The target is a toxin from Aurantimonas sp. 22II-16-19i, or possibly one domain of it: MKIAWSDEKDAILKQQYGFGFDRVVVALSAERLLDERAHPNRVRYPHQYQWIVEIDGYAWVVPFVRRADGVFFKTMYPSRKATKHYLESRK

The starting binder is a nanobody: QVQLVESGGGLVQAGGSLRLSCAASGRITAIYRMGWFRQAPGKEREFVAAIGSIFGKTYYADSVKGRFTISRDNAKNTVYLQMNSLKPEDTAVYYCAALYAYRKDLTEEAVAYWGQGTQVTVSS

Here is the predicted structure of the unmutated complex.
């Protein structure tokens, strides 16, 4: 599976959060993928999906689109709702 | 929602080889490792091998390391278990399984979906 993203978006995320998409790849390689779901706005984004990924004990939402041989990450953001649902309820 | 169908089981002489296949239908997502468990008569079902979906990381029980190889063909949505240097103690029903990748352990509690099982018999 090939994983790609925009270098411009990655730079913005690094400035905003102190890290970017490479941290998602590290988490995925460590088997920290918690869920995959369709984008909640199916009307505007019928072809987008979301991975829920654990980074440093917190859940991050990673919207992506599928490609023939992989995925393209659109963005990433931390989610308190996802953290509560996927990490706190699993105990 | 997910169906797993094993094939390739049978009778083989000790020291021989066998390849099991597991065809998956339905929506297999990246949250699953695909793998194999086995159950010998009178024994508990035990983990054999698993493979992750994104990077293909492999996991093996100590008893099969170096003899068994797990692999995946994404185009066919199929997982294979190549079993070499077979021993009589490998005789069991082999079950394909889809395991939640985020679980720390490789036990039955991590399994979301089971196959029906295929018999492997290794004669001495």
């Amino acid at each position: 599976m090939k994983i790609a993203w925009s270098d411009e978006k990655d730079a913005i995320l690094k400035q905003q959060y102190g890290f970017g998409f490479d941290r998602v790849v590290v988490a995925l390689s460590a088997e920290r993928l918690l869920d995959e779901r369709a984008h909640p706005n199916r009307v505007r984004y019928p072809h987008q999906y979301q991975w829920i990924v654990e980074i440093d004990g917190y859940a991050w939402v990673v919207p992506f689109v599928r490609r023939a041989d992989g995925v393209f990450f659109k963005t990433m953001y931390p989610s308190r709702k996802a953290t509560k649902h996927y990490l706190e309820s699993r105990k | 929602q997910v169906q797993l169908v094993e094939s390739g089981g049978g009778l083989v002489q000790a020291g021989g080889s066998l390849r099991l296949s597991c065809a998956a239908s339905g929506r297999i997502t990246a949250i699953y490792r695909m793998g194999w468990f086995r159950q010998a008569p009178g024994k508990e079902r035990e983990f054999v091998a698993a493979i992750g979906s994104i990077f293909g990381k492999t996991y093996y029980a100590d008893s099969v390391k170096g003899r068994f190889t797990i692999s995946r063909d994404n185009a066919k949505n199929t997982v294979y278990l190549q079993m070499n240097s077979l021993k009589p103690e490998d005789t069991a029903v082999y079950y394909c399984a889809a395991l939640y990748a985020y679980r720390k352990d490789l036990t039955e509690e991590a399994v979301a979906y089971w196959g029906q099982g295929t018999q492997v018999t290794v004669s001495s």

The site joins a greasy patch (Met1, Ile3, Val25, Leu28, Trp51) to the target's Glu31 to Glu36 stretch, where two leucines lie among charged residues. Numbering is sequential along each chain, with no antibody scheme. Every structure and binding outcome here is computed rather than measured. Each round alters the best design so far, called the reference.

Q: In the binder's CDR1, Ile31 rests on target Leu33 and Asp35, and Arg33 grazes target Glu31. Does binding get better or worse with Ile31 to Thr plus Arg33 to Tyr?

A: Worse, the prediction says. The variant finds no reliable placement on the target, so neither substitution can be singled out.

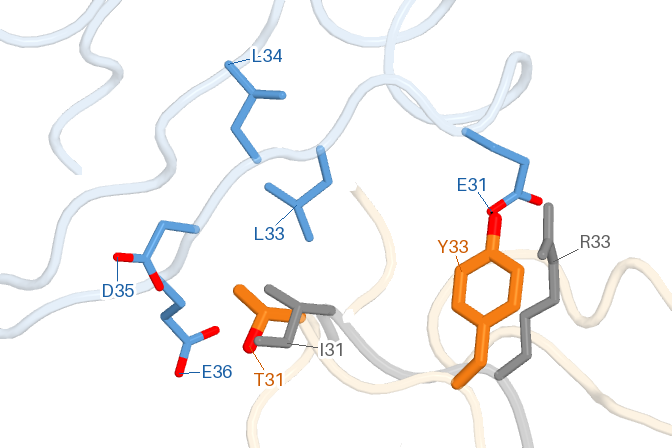
Ile31 to Thr and Arg33 to Tyr near target Glu31, Leu33 and Asp35, with old side chains gray, new ones orange and target residues blue. Only one of the repeated predictions is pictured each time, with dashes for its possible hydrogen bonds; only those that persist from model to model count as bonds in the text.

Q: Binder Ala30, in CDR1, lies against target Trp51. Would dropping Ala30 to Trp from the panel mean missing a better binder?

A: No, predicted binding declines sharply. No convincing complex emerges, perhaps because a space that suits a methyl group cannot hold an indole ring.

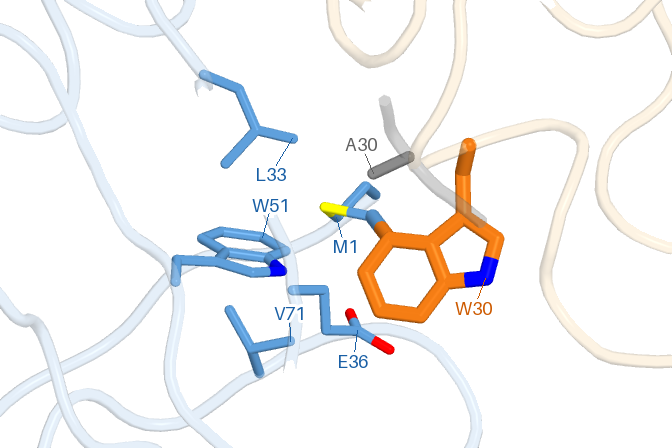
Ala30 to Trp beside target Trp51 and Leu33.

Q: Binder Arg33 grazes target Glu31. In CDR3, Tyr102 leans on target Leu34 and Arg90, and its backbone hydrogen-bonds to Arg32. What does Arg33 to Leu with Tyr102 to Phe do to the strength of the complex?

A: Nothing notable in the model, so the reference stands. Leucine also grazes Glu31, while phenylalanine keeps the packing without the hydrogen bond, and binder Ala101 settles against Glu31. The ring may be what counts at 102 here.

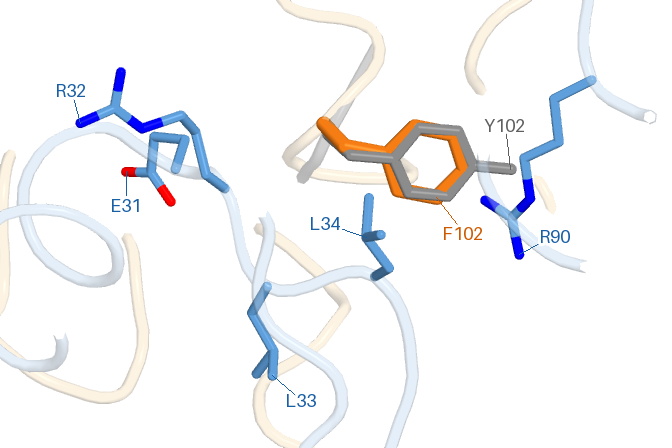
Tyr102 to Phe among target Arg32, Leu34 and Arg90.

Q: Neither Lys104 nor Ala112, in the binder's CDR3, has a lasting contact with the target. Is binding better or worse with Lys104 to Arg and Ala112 to Asp?

A: Much better, by prediction, and both enter the reference. Asp112 still makes no steady contact, and Arg104 sits near the like charge of target Arg32, which explains no gain. Elsewhere, binder Ile54 forms a backbone-to-backbone hydrogen bond with target Met1, Tyr100 bonds to the backbone of target Leu34, and Tyr102 packs against target Arg32. The pair may act indirectly by reshaping CDR3.

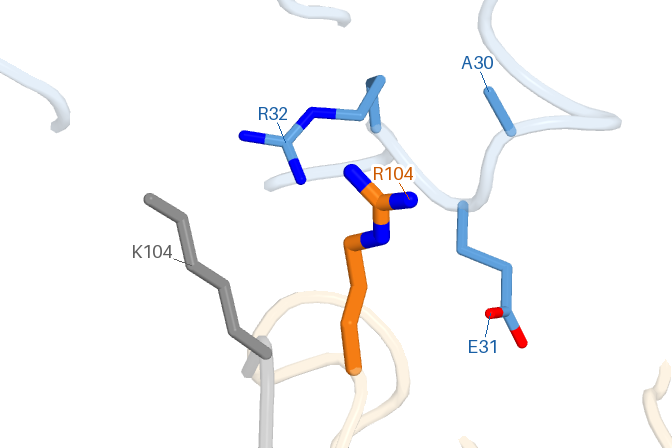
Lys104 to Arg near target Glu31 and Arg32.

Q: Binder Arg33 now forms a salt bridge with target Glu31, which Ala101 of CDR3 only brushes. Would passing over Arg33 to His with Ala101 to Tyr cost us a better binder?

A: Yes, it is predicted to bind better and becomes the reference. His33 hydrogen-bonds to Glu31, and Tyr101 covers both Glu31 and target Leu33. The ring plausibly adds buried surface while histidine keeps the acid partnered.

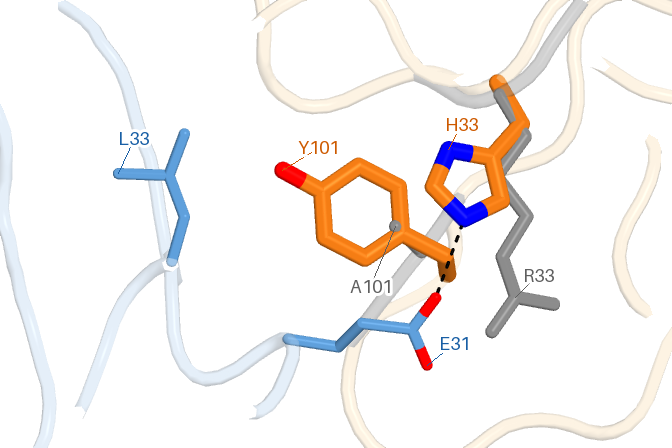
Ala101 to Tyr and Arg33 to His beside target Glu31 and Leu33.

Q: Binder Tyr101 lies across target Glu31 and Leu33. What does Tyr101 to Ala, with His33 retained, do to the complex?

A: It weakens the modelled complex. Alanine hardly reaches Glu31 and loses Leu33, although binder Tyr100 picks up packing on target Leu34. This single reversal suggests that the ring's coverage contributes in its own right.

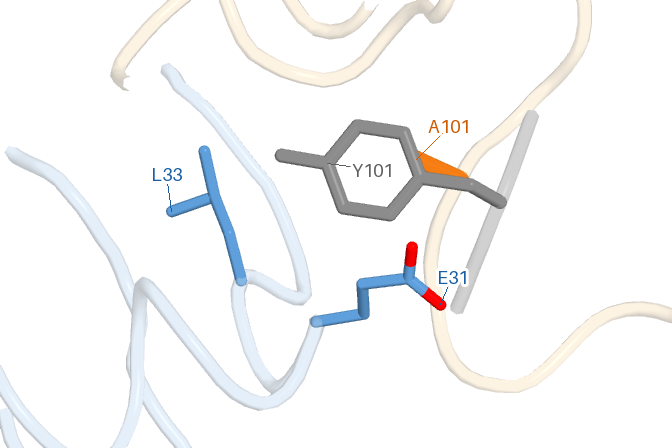
Tyr101 to Ala beside target Glu31 and Leu33.

Q: Binder His33 hydrogen-bonds to target Glu31. With Tyr101 retained, can you tell me whether the His33 to Arg variant fares worse or better against the target?

A: Far worse, as computed, and the binder has no dependable position. Arginine made a salt bridge here when residue 101 was alanine, so a long arginine and a bulky tyrosine may compete for room around Glu31.

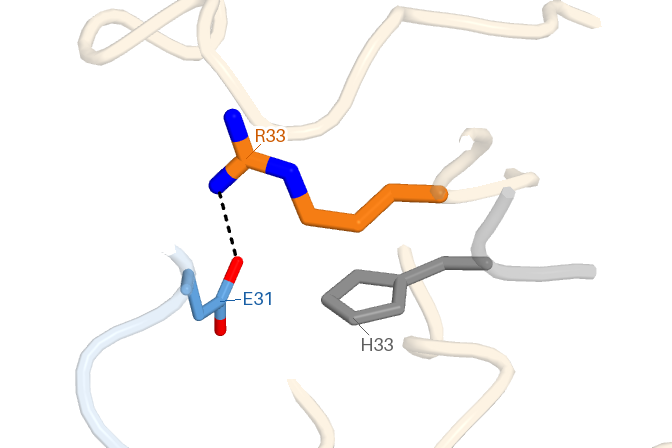
His33 to Arg beside target Glu31.

Q: Binder Phe55, in CDR2, nestles against target Ile3, Val25, Leu28 and Ser29, while Tyr101 covers target Glu31 and Leu33. Would we miss a better binder by dropping Phe55 to Gln with Tyr101 to Met?

A: No, expected binding falls steeply. Gln55 touches and hydrogen-bonds to Ser29 but leaves the three hydrophobic residues, and Met101 retains only Glu31. A few new contacts elsewhere do not compensate. Losing nonpolar packing probably hurts, though each substitution's share is unknown.

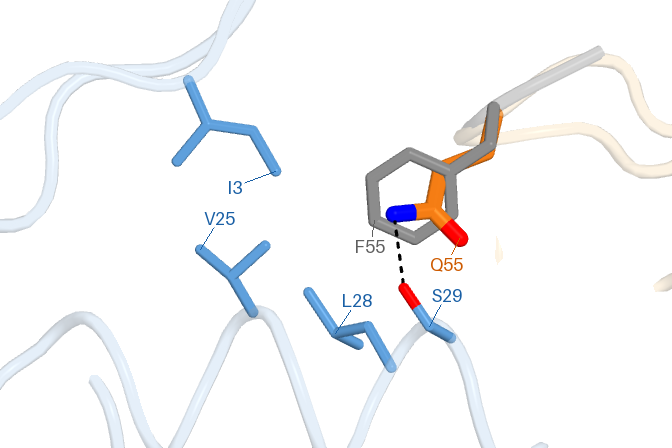
Phe55 to Gln facing target Ile3, Val25, Leu28 and Ser29.

Q: In CDR2, binder Ser53 skims target Met1, and Phe55 occupies the patch around target Leu28. How do Ser53 to Thr and Phe55 to Leu affect the strength of the complex?

A: They weaken it greatly in the prediction, leaving no trustworthy arrangement to inspect. Both look conservative, but a branch at 53 might crowd the loop, or leucine might fill the patch less well.

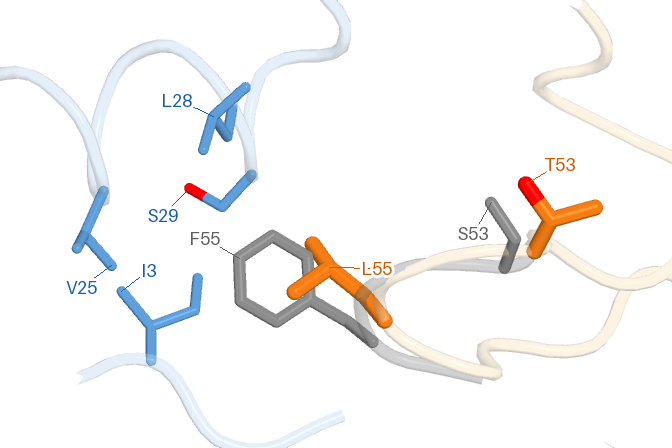
Phe55 to Leu and Ser53 to Thr, laid onto the reference's pose, near target Ile3, Val25, Leu28 and Ser29.

Q: Binder Tyr100, in CDR3, hydrogen-bonds to the backbone of target Leu34, and both bonds to and packs against target Arg90. Is binding better or worse after Tyr100 to Phe?

A: Much worse, according to the model. Phenylalanine only brushes target Leu33 and Leu34, and binder Tyr102 loses its packing on target Glu54. Only a hydroxyl has been removed, so its hydrogen bonds probably anchor this part of the loop.

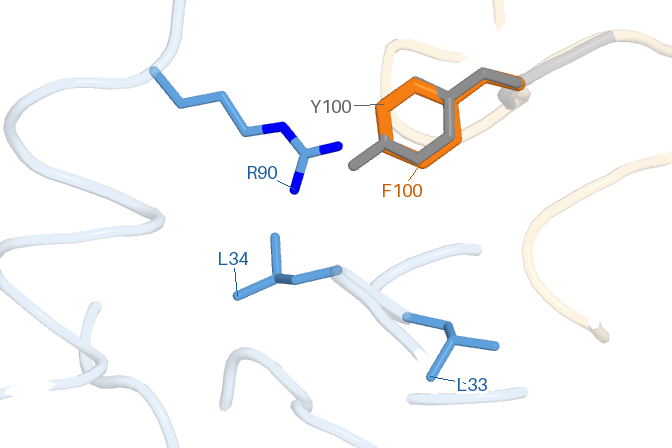
Tyr100 to Phe near target Leu33, Leu34 and Arg90.

Q: Binder Ile31 rests on target Leu33 and Asp35, and Tyr100 bonds to target Leu34 and Arg90. Would leaving out Ile31 to Leu with Tyr100 to Trp lose us a better binder?

A: No, computed binding declines. Leu31 keeps the same partners, whereas Trp100 holds no steady contact. That points toward position 100, where a larger ring seems no replacement for the hydroxyl, although the substitutions are not separated.

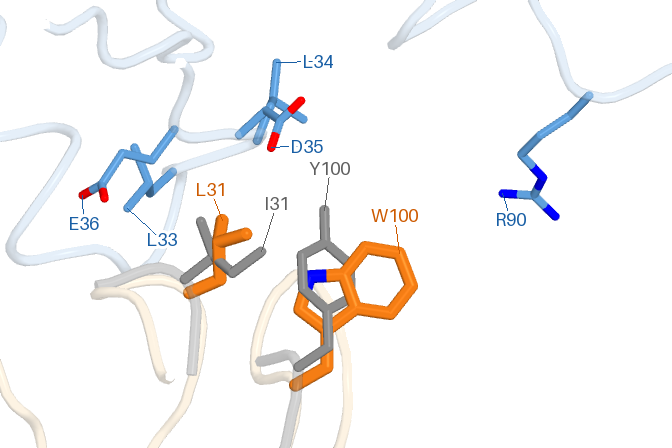
Ile31 to Leu and Tyr100 to Trp near target Leu33, Leu34, Asp35 and Arg90.

Q: Binder Thr29, in CDR1, packs against target Glu36, and Ser53 skims target Met1. What do Thr29 to Ser and Ser53 to Tyr do to the complex?

A: They weaken it severely in the model. Ser29, one methyl shorter, scarcely meets Glu36, while Tyr53 gains packing on Met1. Either the lost methyl or the added bulk in CDR2 could be responsible.

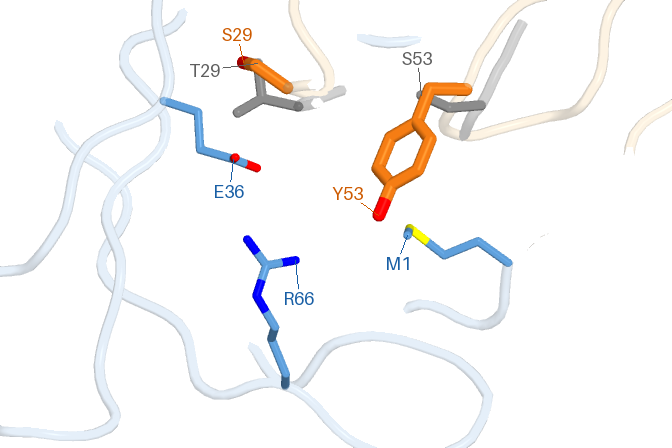
Thr29 to Ser and Ser53 to Tyr near target Glu36 and Met1.

Q: Binder Ile31 still touches target Leu33 and Asp35. Does binding get better or worse with Ile31 to Ala?

A: Better, the prediction says, and Ala31 joins the reference. It keeps Leu33 and releases Asp35. Binder Tyr100 gains packing on target Leu34 and Tyr102 on target Leu87, while binder Arg103 loses a salt bridge to target Glu54. Trimming a greasy side chain beside an acid may let CDR3 settle more snugly.

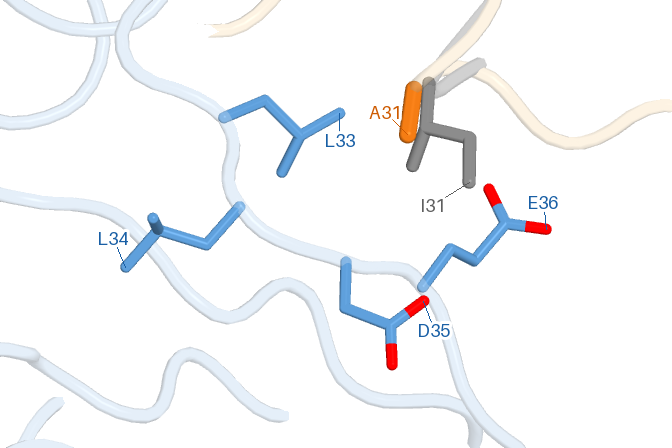
Ile31 to Ala beside target Leu33 and Asp35.

Q: Binder Ile54, in CDR2, packs against target Met1 and Trp51 and shares a backbone hydrogen bond with Met1. Would dropping Ile54 to Gln mean missing a better binder?

A: No, predicted binding collapses, and no credible placement remains. Glutamine could make the same backbone bond, so the likelier trouble is a polar amide among hydrophobic neighbours.

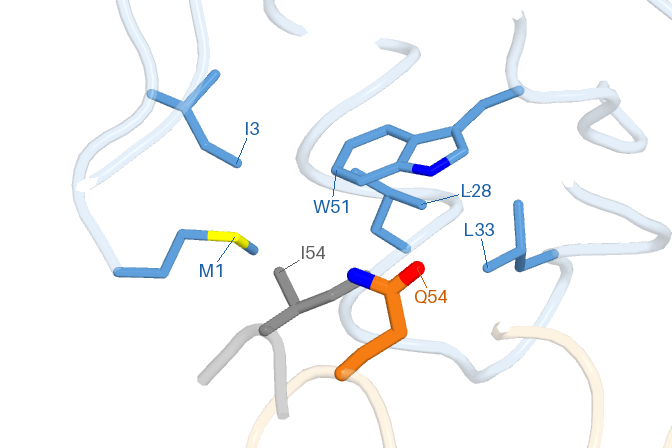
Ile54 to Gln among target Met1, Ile3, Leu28 and Trp51.

Q: Binder Tyr102 now contacts target Arg32, Leu34, Glu54 and Leu87, with a hydrogen bond to Glu54. What does Tyr102 to Leu do to the strength of the complex?

A: It greatly weakens the computed complex. Leucine holds only Leu34, and binder Ala31, Ile54 and Tyr100 each lose a contact. Since phenylalanine was tolerated in an earlier pair, the broad ring probably matters, though the bond to Glu54 may count too.

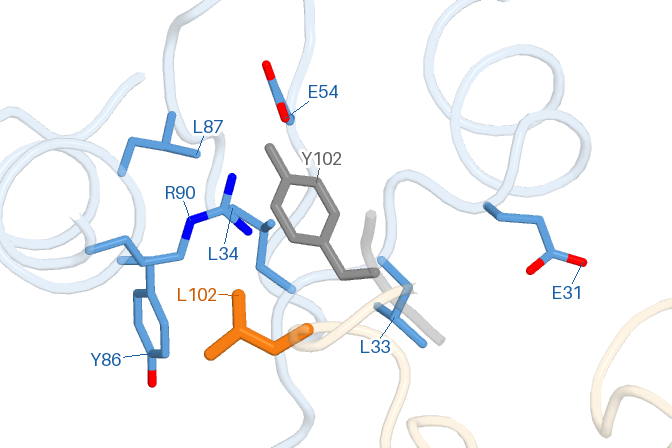
Tyr102 to Leu among target Leu34, Glu54 and Leu87.

Q: Binder Phe55 spans target Ile3, Val25, Leu28 and Ser29. Is binding better or worse with Phe55 to Thr alone?

A: Worse, as modelled. Threonine merely grazes Leu28 and Ser29, and binder Ile54 gains contact with Leu28 while losing its packing and hydrogen bond with target Met1. Phenylalanine seems both to fill the patch and to position its neighbour.

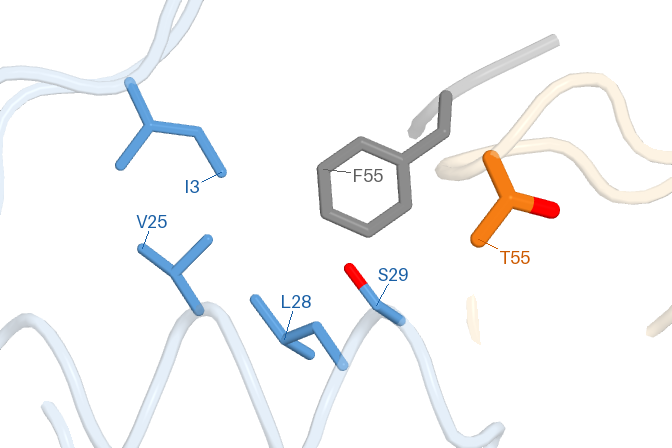
Phe55 to Thr facing target Ile3, Val25, Leu28 and Ser29.

Q: Binder Ser53 lightly touches target Met1, and Phe55 reaches across target Leu28 and Ser29 to Ile3 and Val25. Would setting aside Ser53 to Asn with Phe55 to Tyr forfeit a better binder?

A: No, expected binding drops sharply. Asn53 has no lasting contact, and Tyr55 keeps only Leu28 and Ser29. Binder Ile54 loses target Met1, and Tyr101 loses target Leu33. A hydroxyl may be unwelcome in the greasy patch, but Asn53 could also disturb the loop.

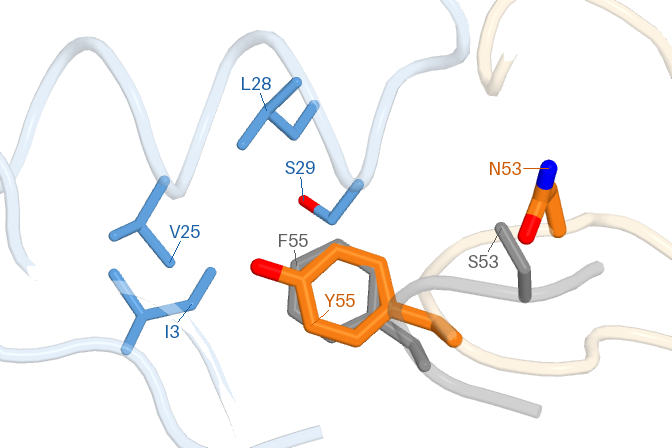
Phe55 to Tyr and Ser53 to Asn near target Ile3, Val25, Leu28 and Ser29.

The best design overall carries Ile31 to Ala, Arg33 to His, Ala101 to Tyr, Lys104 to Arg and Ala112 to Asp. Its interface is modelled with confidence, and it is predicted to bind far better than the start: QVQLVESGGGLVQAGGSLRLSCAASGRITAAYHMGWFRQAPGKEREFVAAIGSIFGKTYYADSVKGRFTISRDNAKNTVYLQMNSLKPEDTAVYYCAALYYYRRDLTEEAVDYWGQGTQVTVSS

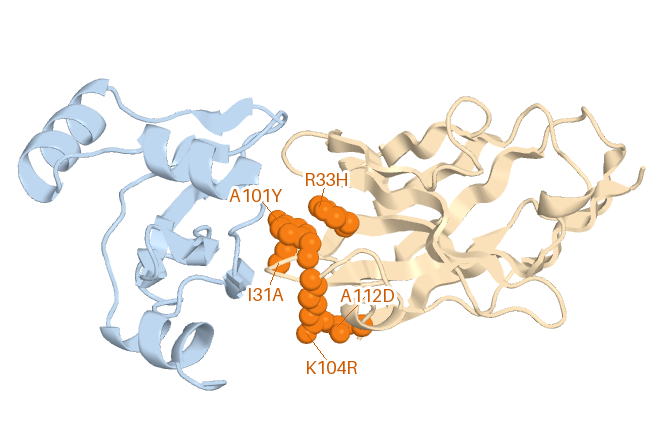
The whole final complex, with the target pale blue, the binder pale orange and side chains that differ from the start as orange spheres.

For this target, the predictions favor hydrophobic Ile54 and Phe55 in the binder's CDR2, covering the patch around target Met1, Leu28 and Trp51. In CDR3 they favor a tyrosine at 100 that bonds to the backbone of target Leu34, a tyrosine at 101 over target Glu31 and Leu33, and an aromatic ring at 102 against target Arg32, Leu34 and Leu87. Arg104 and Asp112 help as a pair, for reasons their own contacts leave unclear. In CDR1, alanines suit binder positions 30 and 31, and histidine at 33 partners target Glu31.

The predictions argue against bulk at binder position 30, polar side chains at 54 and 55, removing the hydroxyl at 100 or the rings at 101 and 102, and combining Arg33 with Tyr101. Binder Thr29 and Ser53 are safest left alone, although they were only ever changed alongside another residue.